Nanobody substitutions at the surface of a DUF2283 domain-containing protein

The nanobody covers a surface of the DUF2283 domain-containing protein made mostly of β-strands, where hydrophobic side chains lie among polar and charged ones, together with parts of the adjoining loops.

Target sequence: MKISYDSNADVMYIYFDPTKKSTRTEEVGEGINVDYAGKKLIGIEILDASERLAKKDIEKMTIEVPTYKANVSA

Starting nanobody: QVQLVESVGGLVQPGDSLRLSCAASGPKKNFYGMAWFRQVPGKEREFVSHITLFGFTDYADSVEGRFTISRDSAKRTVYLQMNTLAPEDTAAYYCAASRFLSPPLESESGFDSWGQGTLVTVSS

Predicted starting complex, target first:
């Protein structure tokens, strides 16, 4: 999963599968678009991102992963 | 409404290079995805290249390795560098723009605005 933000255009893209090309884009709300490859969700477009998200949330992101998954190697 | 203006195309010989540009004006939120399409007379318009706002590029198989799409960081202009031109590249070239960051490329429906087209002729 990759998140890109362009501060000049004020847009954010969330990539779930960057190896696939969009075959359909659906506008699901004001400034929020969802990209599909067939039935598979591949990305989310957030336009005017500073208006939709708090600026501090754009500048800082936290990813929580359950600790039991991180500890079960080998 | 977005206006797209392509540079003047040209008549060139096989093996030559040509650079097209497309200047965009109007609301900024309609210039996220930018692309080139082309149409050979008597055929359907076909995809050539696309560049996302974030600089990711995509190419039709027939031009990959020979054509390069790029955009200015200020992002009102997109370019198509066409190298090793061949007679099969002869077409009207169209600039297109999308309000989507990752529009579907297999159909023209993902693109909201179109240029008037510019003719590129590669002599045989």
């Amino acid at each position: 999963m990759k998140i890109s933000y362009d501060s000049n255009a004020d847009v954010m893209y969330i990539y779930f599968d960057p190896t696939k090309k969009s075959t359909r884009t659906e506008e699901v709300g004001e400034g929020i678009n969802v990209d599909y490859a067939g039935k598979k969700l591949i990305g989310i477009e957030i336009l005017d991102a500073s208006e939709r998200l708090a600026k501090k949330d754009i500048e800082k992101m936290t990813i929580e992963v359950p600790t039991y998954k991180a500890n079960v190697s080998a | 409404q977005v206006q797209l203006v392509e540079s003047v195309g040209g008549l060139v010989q096989p093996g030559d290079s040509l650079r097209l540009s497309c200047a965009a004006s109007g609301p900024k939120k309609n210039f996220y995805g930018m692309a080139w399409f082309r149409q050979v007379p008597g055929k359907e318009r076909e995809f050539v290249s696309h560049i996302t706002l974030f600089g990711f590029t995509d190419y039709a198989d027939s031009v990959e390795g020979r054509f390069t799409i790029s955009r200015d960081s200020a992002k009102r202009t997109v370019y198509l560098q066409m190298n090793t031109l061949a007679p099969e590249d002869t077409a009207a070239y169209y600039c297109a723009a999308s309000r989507f960051l990752s529009p579907p490329l297999e159909s023209e429906s993902g693109f909201d605005s179109w240029g008037q087209g510019t003719l590129v002729t590669v002599s045989s």

The target offers hydrophobic V11, Y13, Y15 and L47, acidic D6, E27, D35 and E45, and a polar stretch from K21 to T25. Numbering is sequential along each chain and follows no antibody scheme. All structures and binding effects here are computed, with no experimental measurement behind them. Every substitution is in the nanobody, and each mutant is compared with the baseline, the best design so far.

1. F100N replaces a CDR3 ring that rests against target T25, E27 and N33. The mutant is predicted to bind worse and is set aside. It cannot be placed reliably on the target, so the loss of a broad packing surface is only a plausible cause.

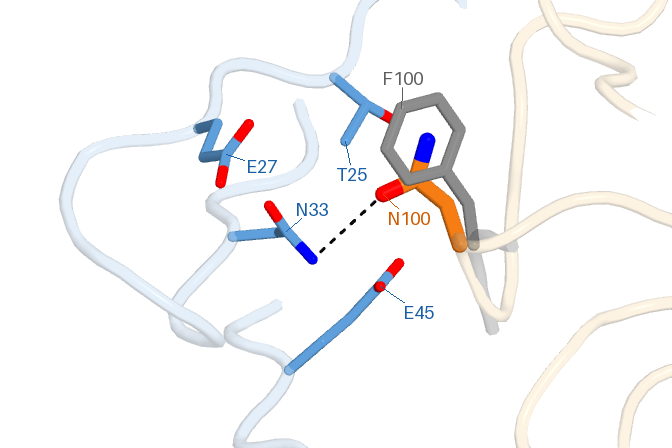
F100N beside target T25, E27, N33 and E45, with the old side chain gray, the new one orange and target residues blue. The close-ups each come from a single predicted structure, whose polar contacts are dashed; only those that persist from model to model count as bonds in the text.

2. F54V+L101W+S102T alters CDR2 and CDR3. F54 touches target S4, Y5, D6 and Y13; L101 touches V11, Y13, E45 and L47; S102 meets Y13 and hydrogen-bonds to S22 and E45. The combination is computed to be unfavorable. Its binding mode is uncertain, and although tryptophan may be too bulky, no single substitution can be blamed.

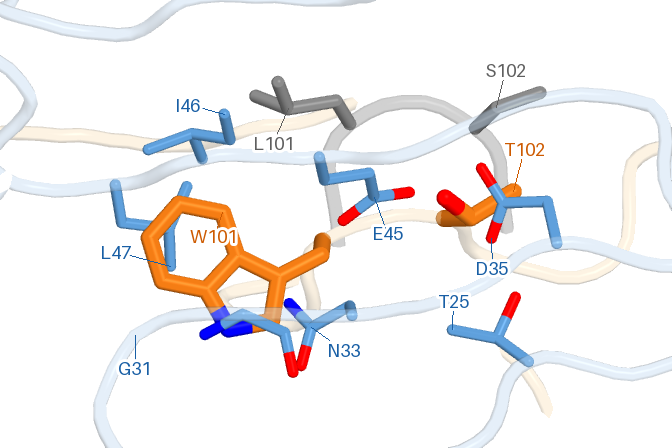
L101W+S102T laid onto the earlier design's pose, near target T25, N33, D35, E45 and L47.

3. P104Q changes the CDR3 proline lying against target T23 and R24. It is predicted to diminish binding. No dependable complex emerges, but the rigid ring may help shape the loop.

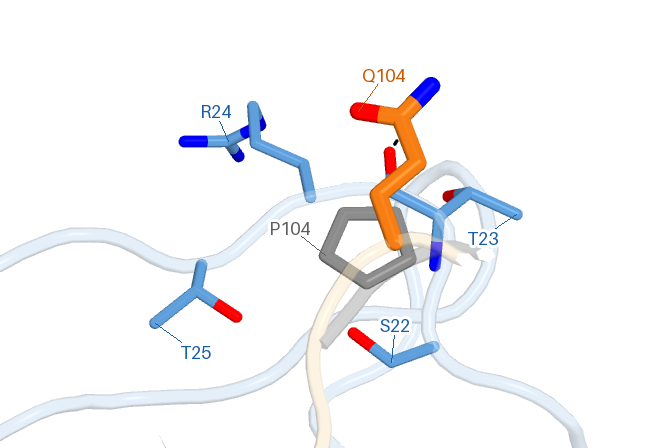
P104Q with target S22, T23, R24 and T25.

4. Y32I exchanges the CDR1 tyrosine covering target V11 and L47 for a branched side chain. This mutant is predicted to bind worse. Its placement is unresolved; isoleucine may lack the ring's reach.

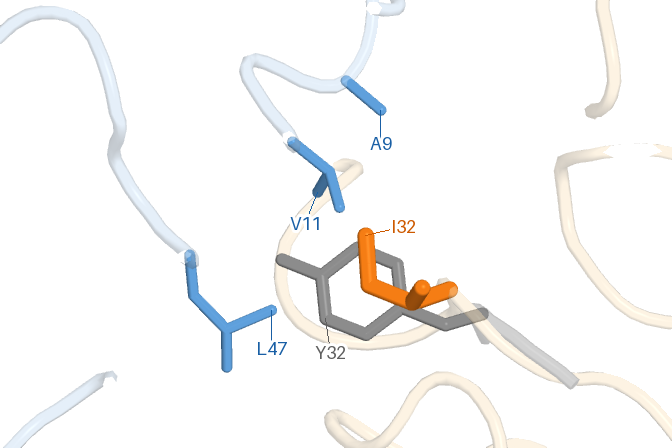
Y32I with target A9, V11 and L47.

5. L101I moves the branch point of a side chain touching target V11, Y13, E45 and L47. Predicted binding is about the same, and the baseline stands. Isoleucine keeps the backbone hydrogen bond to E45 but loses L47. Elsewhere, binder F54 gains target V11 and binder D58 loses its salt bridge to K21, changes that may offset one another.

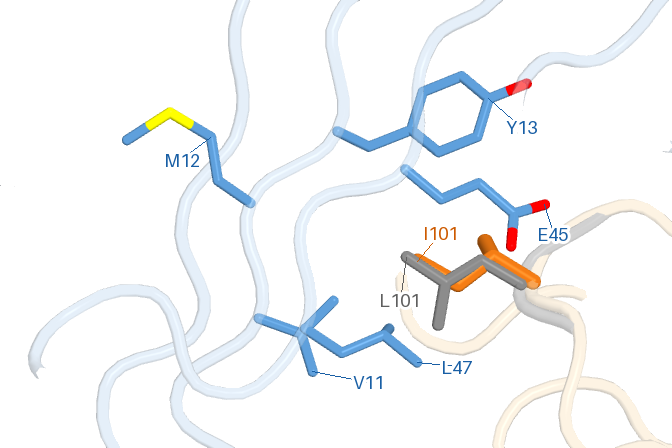
L101I with target V11, M12, Y13, E45 and L47.

6. Y32M puts a flexible chain in place of the ring on target V11 and L47. The substitution is computed to be unfavorable, with no trustworthy bound arrangement. Together with Y32I, it suggests that hydrophobicity alone is insufficient here.

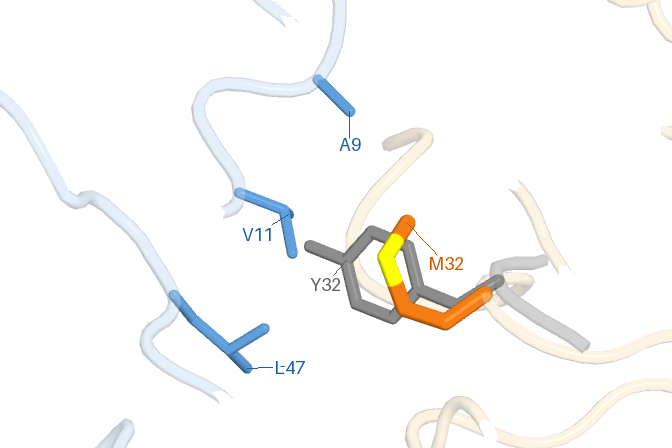
Y32M with target A9, V11 and L47.

7. F31V+F56K+L101I spans all three CDRs. F31 has no stable target contact, F56 leans on target Y15, and L101 meets V11, Y13, E45 and L47. The mutant is predicted to bind better and becomes the baseline. K56 reaches target P18, while I101 behaves as it does alone. Binder K29 gains a salt bridge to D48, Y59 a backbone hydrogen bond to K21 and F54 a contact with V11, while D58 loses its salt bridge. Since L101I alone is neutral, the benefit probably involves one or both of the other substitutions.

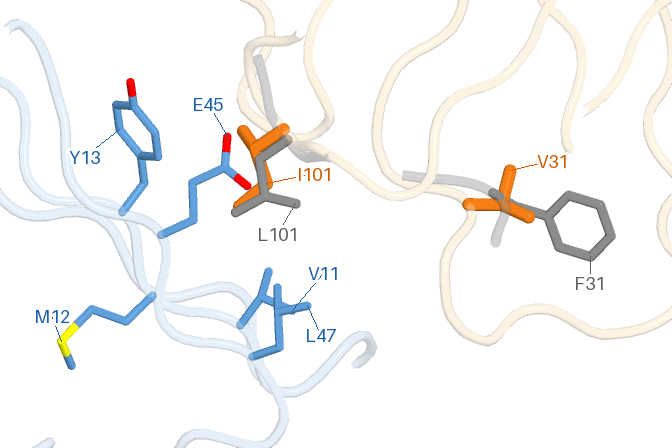
L101I and F31V, with target V11, M12, Y13, E45 and L47.

8. L53V shortens a CDR2 side chain that contacts target D6 and A9. It is predicted to boost binding and is carried forward. Valine only grazes D6, A9 and V11, while neighboring F54 gains target M12. Less bulk may let the loop settle more comfortably.

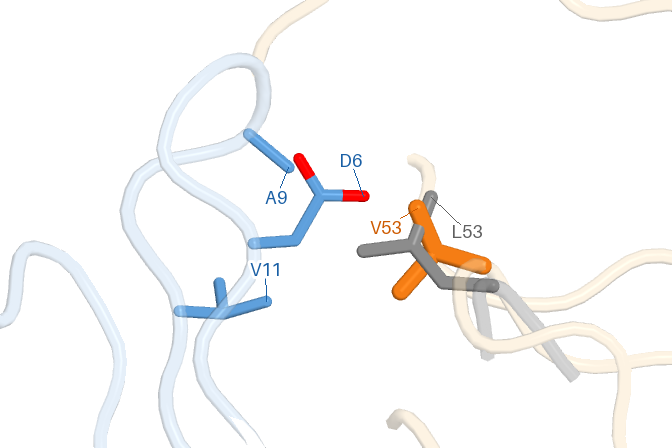
L53V with target D6, A9 and V11.

9. P103G removes a CDR3 ring that only brushes target S22 and T25. The change is computed to be unfavorable. Glycine gains a backbone hydrogen bond to target E45, and binder D58 and E106 form salt bridges to K21, but packing against target M12 and P18 goes, as does binder Y59's hydrogen bond. Added flexibility may cost more than the new bonds return.

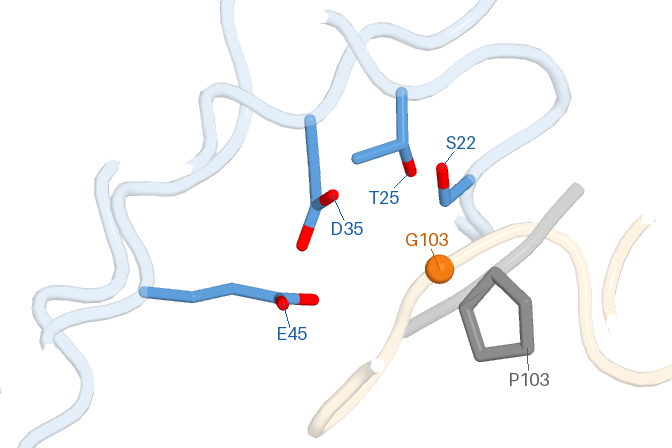
P103G with target S22, T25, D35 and E45.

10. F100K puts a positive charge where the ring meets target T25, E27 and N33. The mutant is predicted to bind worse. Lysine keeps only T25 and does not pair with E27, which also loses its salt bridge to binder R99. A flat face seems to matter more here than a complementary charge.

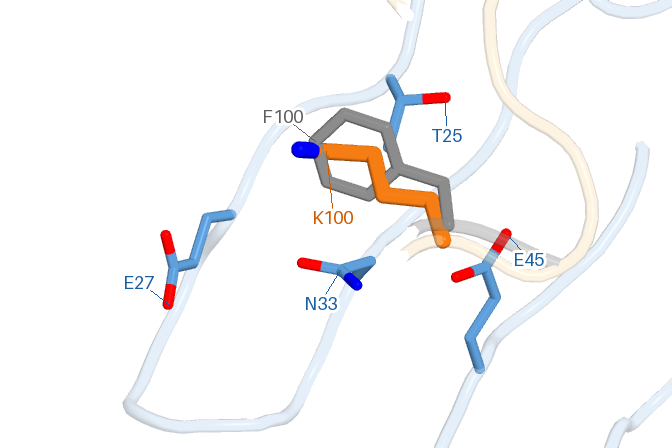
F100K with target T25, E27, N33 and E45.

11. F54L trims a residue touching target S4, Y5, D6, V11, M12 and Y13. The substitution is computed to be favorable and joins the baseline. Leucine gives up Y5 and M12, while binder V53 now sits against target A9. A better fit of the loop may outweigh the smaller footprint.

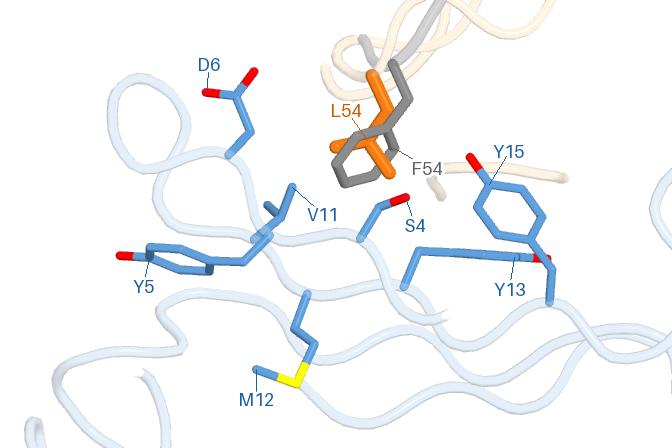
F54L with target S4, Y5, D6, V11, M12 and Y13.

12. P104R introduces a long, charged side chain at the proline on target T23 and R24. It is predicted to diminish binding greatly. Arginine retains only T23, and binder K56 loses a hydrogen bond to the backbone of target P18. Repulsion from R24 may contribute, but neutral glutamine also fares badly, pointing to a need for proline's shape.

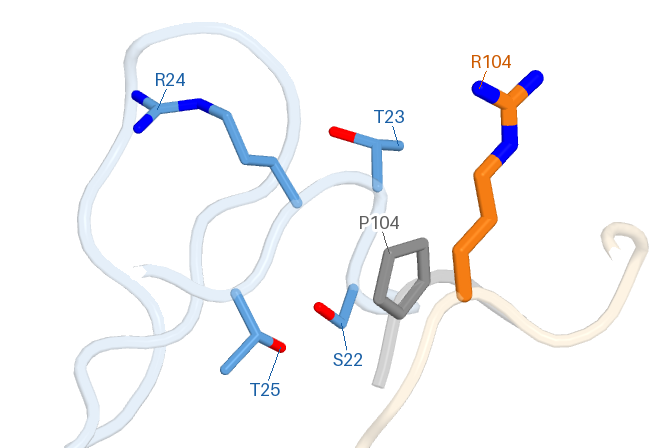
P104R with target S22, T23, R24 and T25.

13. L105Y enlarges a CDR3 residue that touches target K21 and shares a backbone hydrogen bond with S22. The mutant is predicted to bind better and becomes the baseline. Tyrosine lies against both residues without that bond, and binder D58 and E106 form salt bridges to K21. Binder L54 loses S4, and Y59 its hydrogen bond. The broader ring probably helps, since the same salt bridges do not rescue P103G.

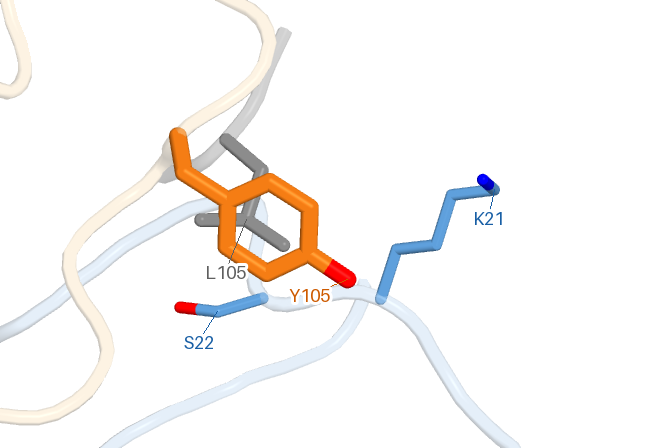
L105Y with target K21 and S22.

14. K56N+P103L+Y105A changes K56, which touches target Y15 and P18 and hydrogen-bonds to the latter; P103, now with a backbone hydrogen bond to S22; and Y105, which covers K21 and S22. The set is computed to be strongly unfavorable. N56 and L103 only skim the target, A105 has no lasting contact, and binder E106 releases K21. Losing hold of this target loop probably explains the drop, though the individual effects cannot be separated.

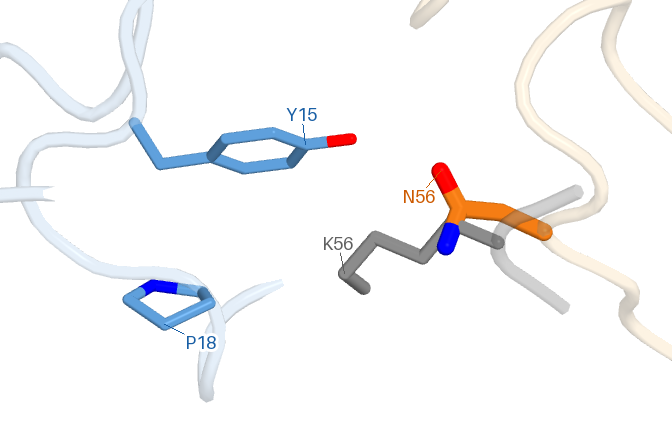
K56N with target Y15 and P18.

15. V53I adds a carbon to the side chain on target A9. Predicted binding is essentially unchanged, so valine stays. Isoleucine keeps A9, and a new salt bridge from binder K75 to target D6 brings no evident benefit. Either β-branched residue appears to fit.

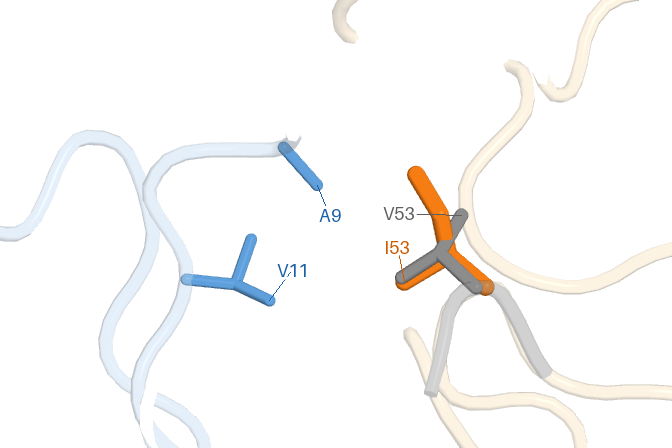
V53I with target A9 and V11.

16. F100Y adds a hydroxyl to the ring, which now touches target T25 and N33. The substitution is computed to be neutral and is not kept. Tyrosine preserves both contacts and adds packing and a hydrogen bond with E27, which may merely replace bonds to water.

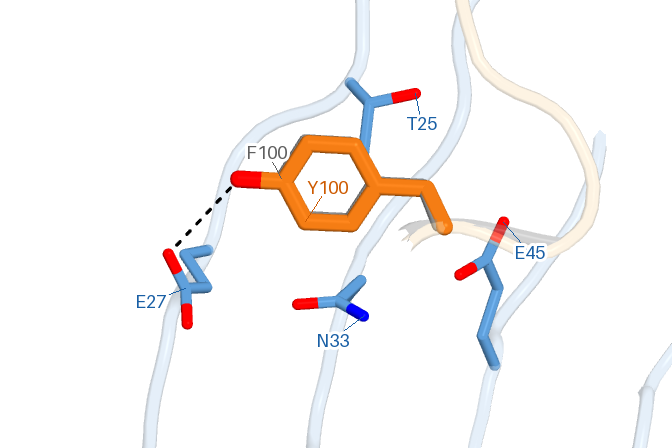
F100Y with target T25, E27, N33 and E45.

17. Y32G removes the side chain over target V11 and L47. The mutant is predicted to bind far worse. Glycine makes no persistent contact, binder K56 loses its packing against Y15 and P18, and P103 loses its bond to S22. The tyrosine may therefore help position the wider interface.

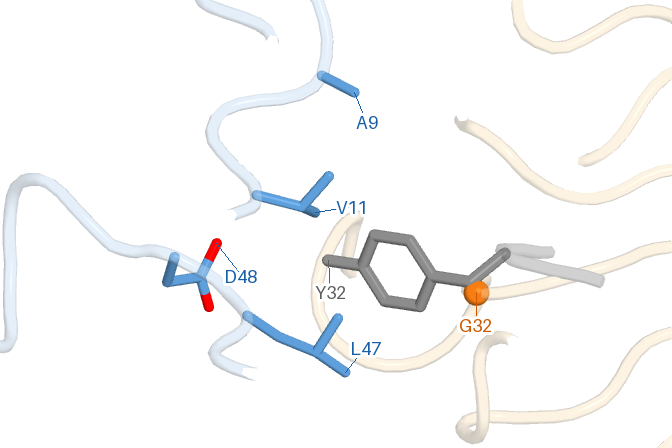
Y32G with target A9, V11, L47 and D48.

18. Y59F takes the hydroxyl from a CDR2 residue in marginal contact with target K21. The mutant is predicted to bind about as well, and the baseline stands. Phenylalanine is equally peripheral, suggesting that the hydroxyl contributes little.

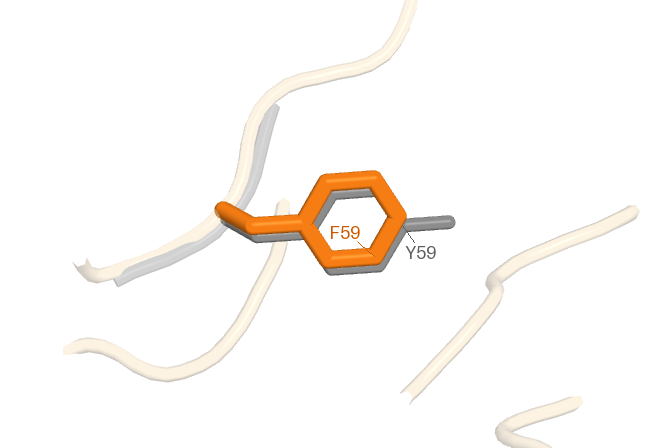
Y59F, with no target residue near enough to be drawn.

19. L54F restores the ring where leucine touches target D6, V11 and Y13. It is predicted to diminish binding, so leucine stays. Phenylalanine adds S4 and Y5, but binder V53, K56 and Y105 lose their packing against target A9, Y15 and S22, respectively. As F54L suggests, extra bulk here may compromise the fit elsewhere.

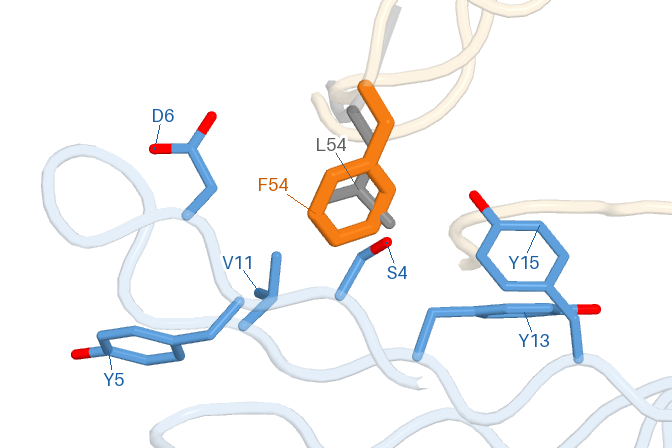
L54F with target S4, Y5, D6, V11, Y13 and Y15.

The best design carries F31V+L53V+F54L+F56K+L101I+L105Y. It is predicted to bind far better than the starting nanobody, and its interface is modelled with confidence.

Final nanobody: QVQLVESVGGLVQPGDSLRLSCAASGPKKNVYGMAWFRQVPGKEREFVSHITVLGKTDYADSVEGRFTISRDSAKRTVYLQMNTLAPEDTAAYYCAASRFISPPYESESGFDSWGQGTLVTVSS

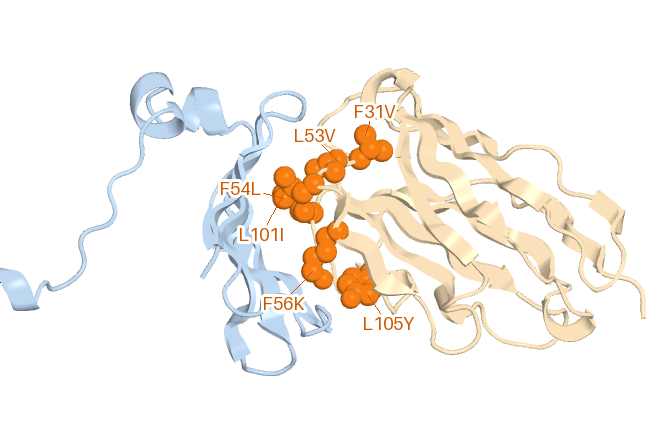
The final complex, with the target pale blue, the nanobody pale orange and side chains that differ from the start as orange spheres.

On the target's hydrophobic patch of V11, Y13 and L47, the predictions favor tyrosine at binder position 32, leucine at 54, and isoleucine or leucine at 101, with a backbone hydrogen bond to target E45. Beside them, valine or isoleucine at 53 suits target A9.

On the polar side, they favor an aromatic ring at binder position 100 over target T25 and N33, prolines at 103 and 104, and tyrosine at 105, with binder D58 and E106 pairing with target K21. Binder K56 against Y15 and P18, and S102 bonding to S22, T25 and E45, also belong to the modelled interface, though neither is tested alone. The predictions argue against removing the rings at 32 or 100, replacing either proline, or returning to phenylalanine at 54, even where a change offers a new contact.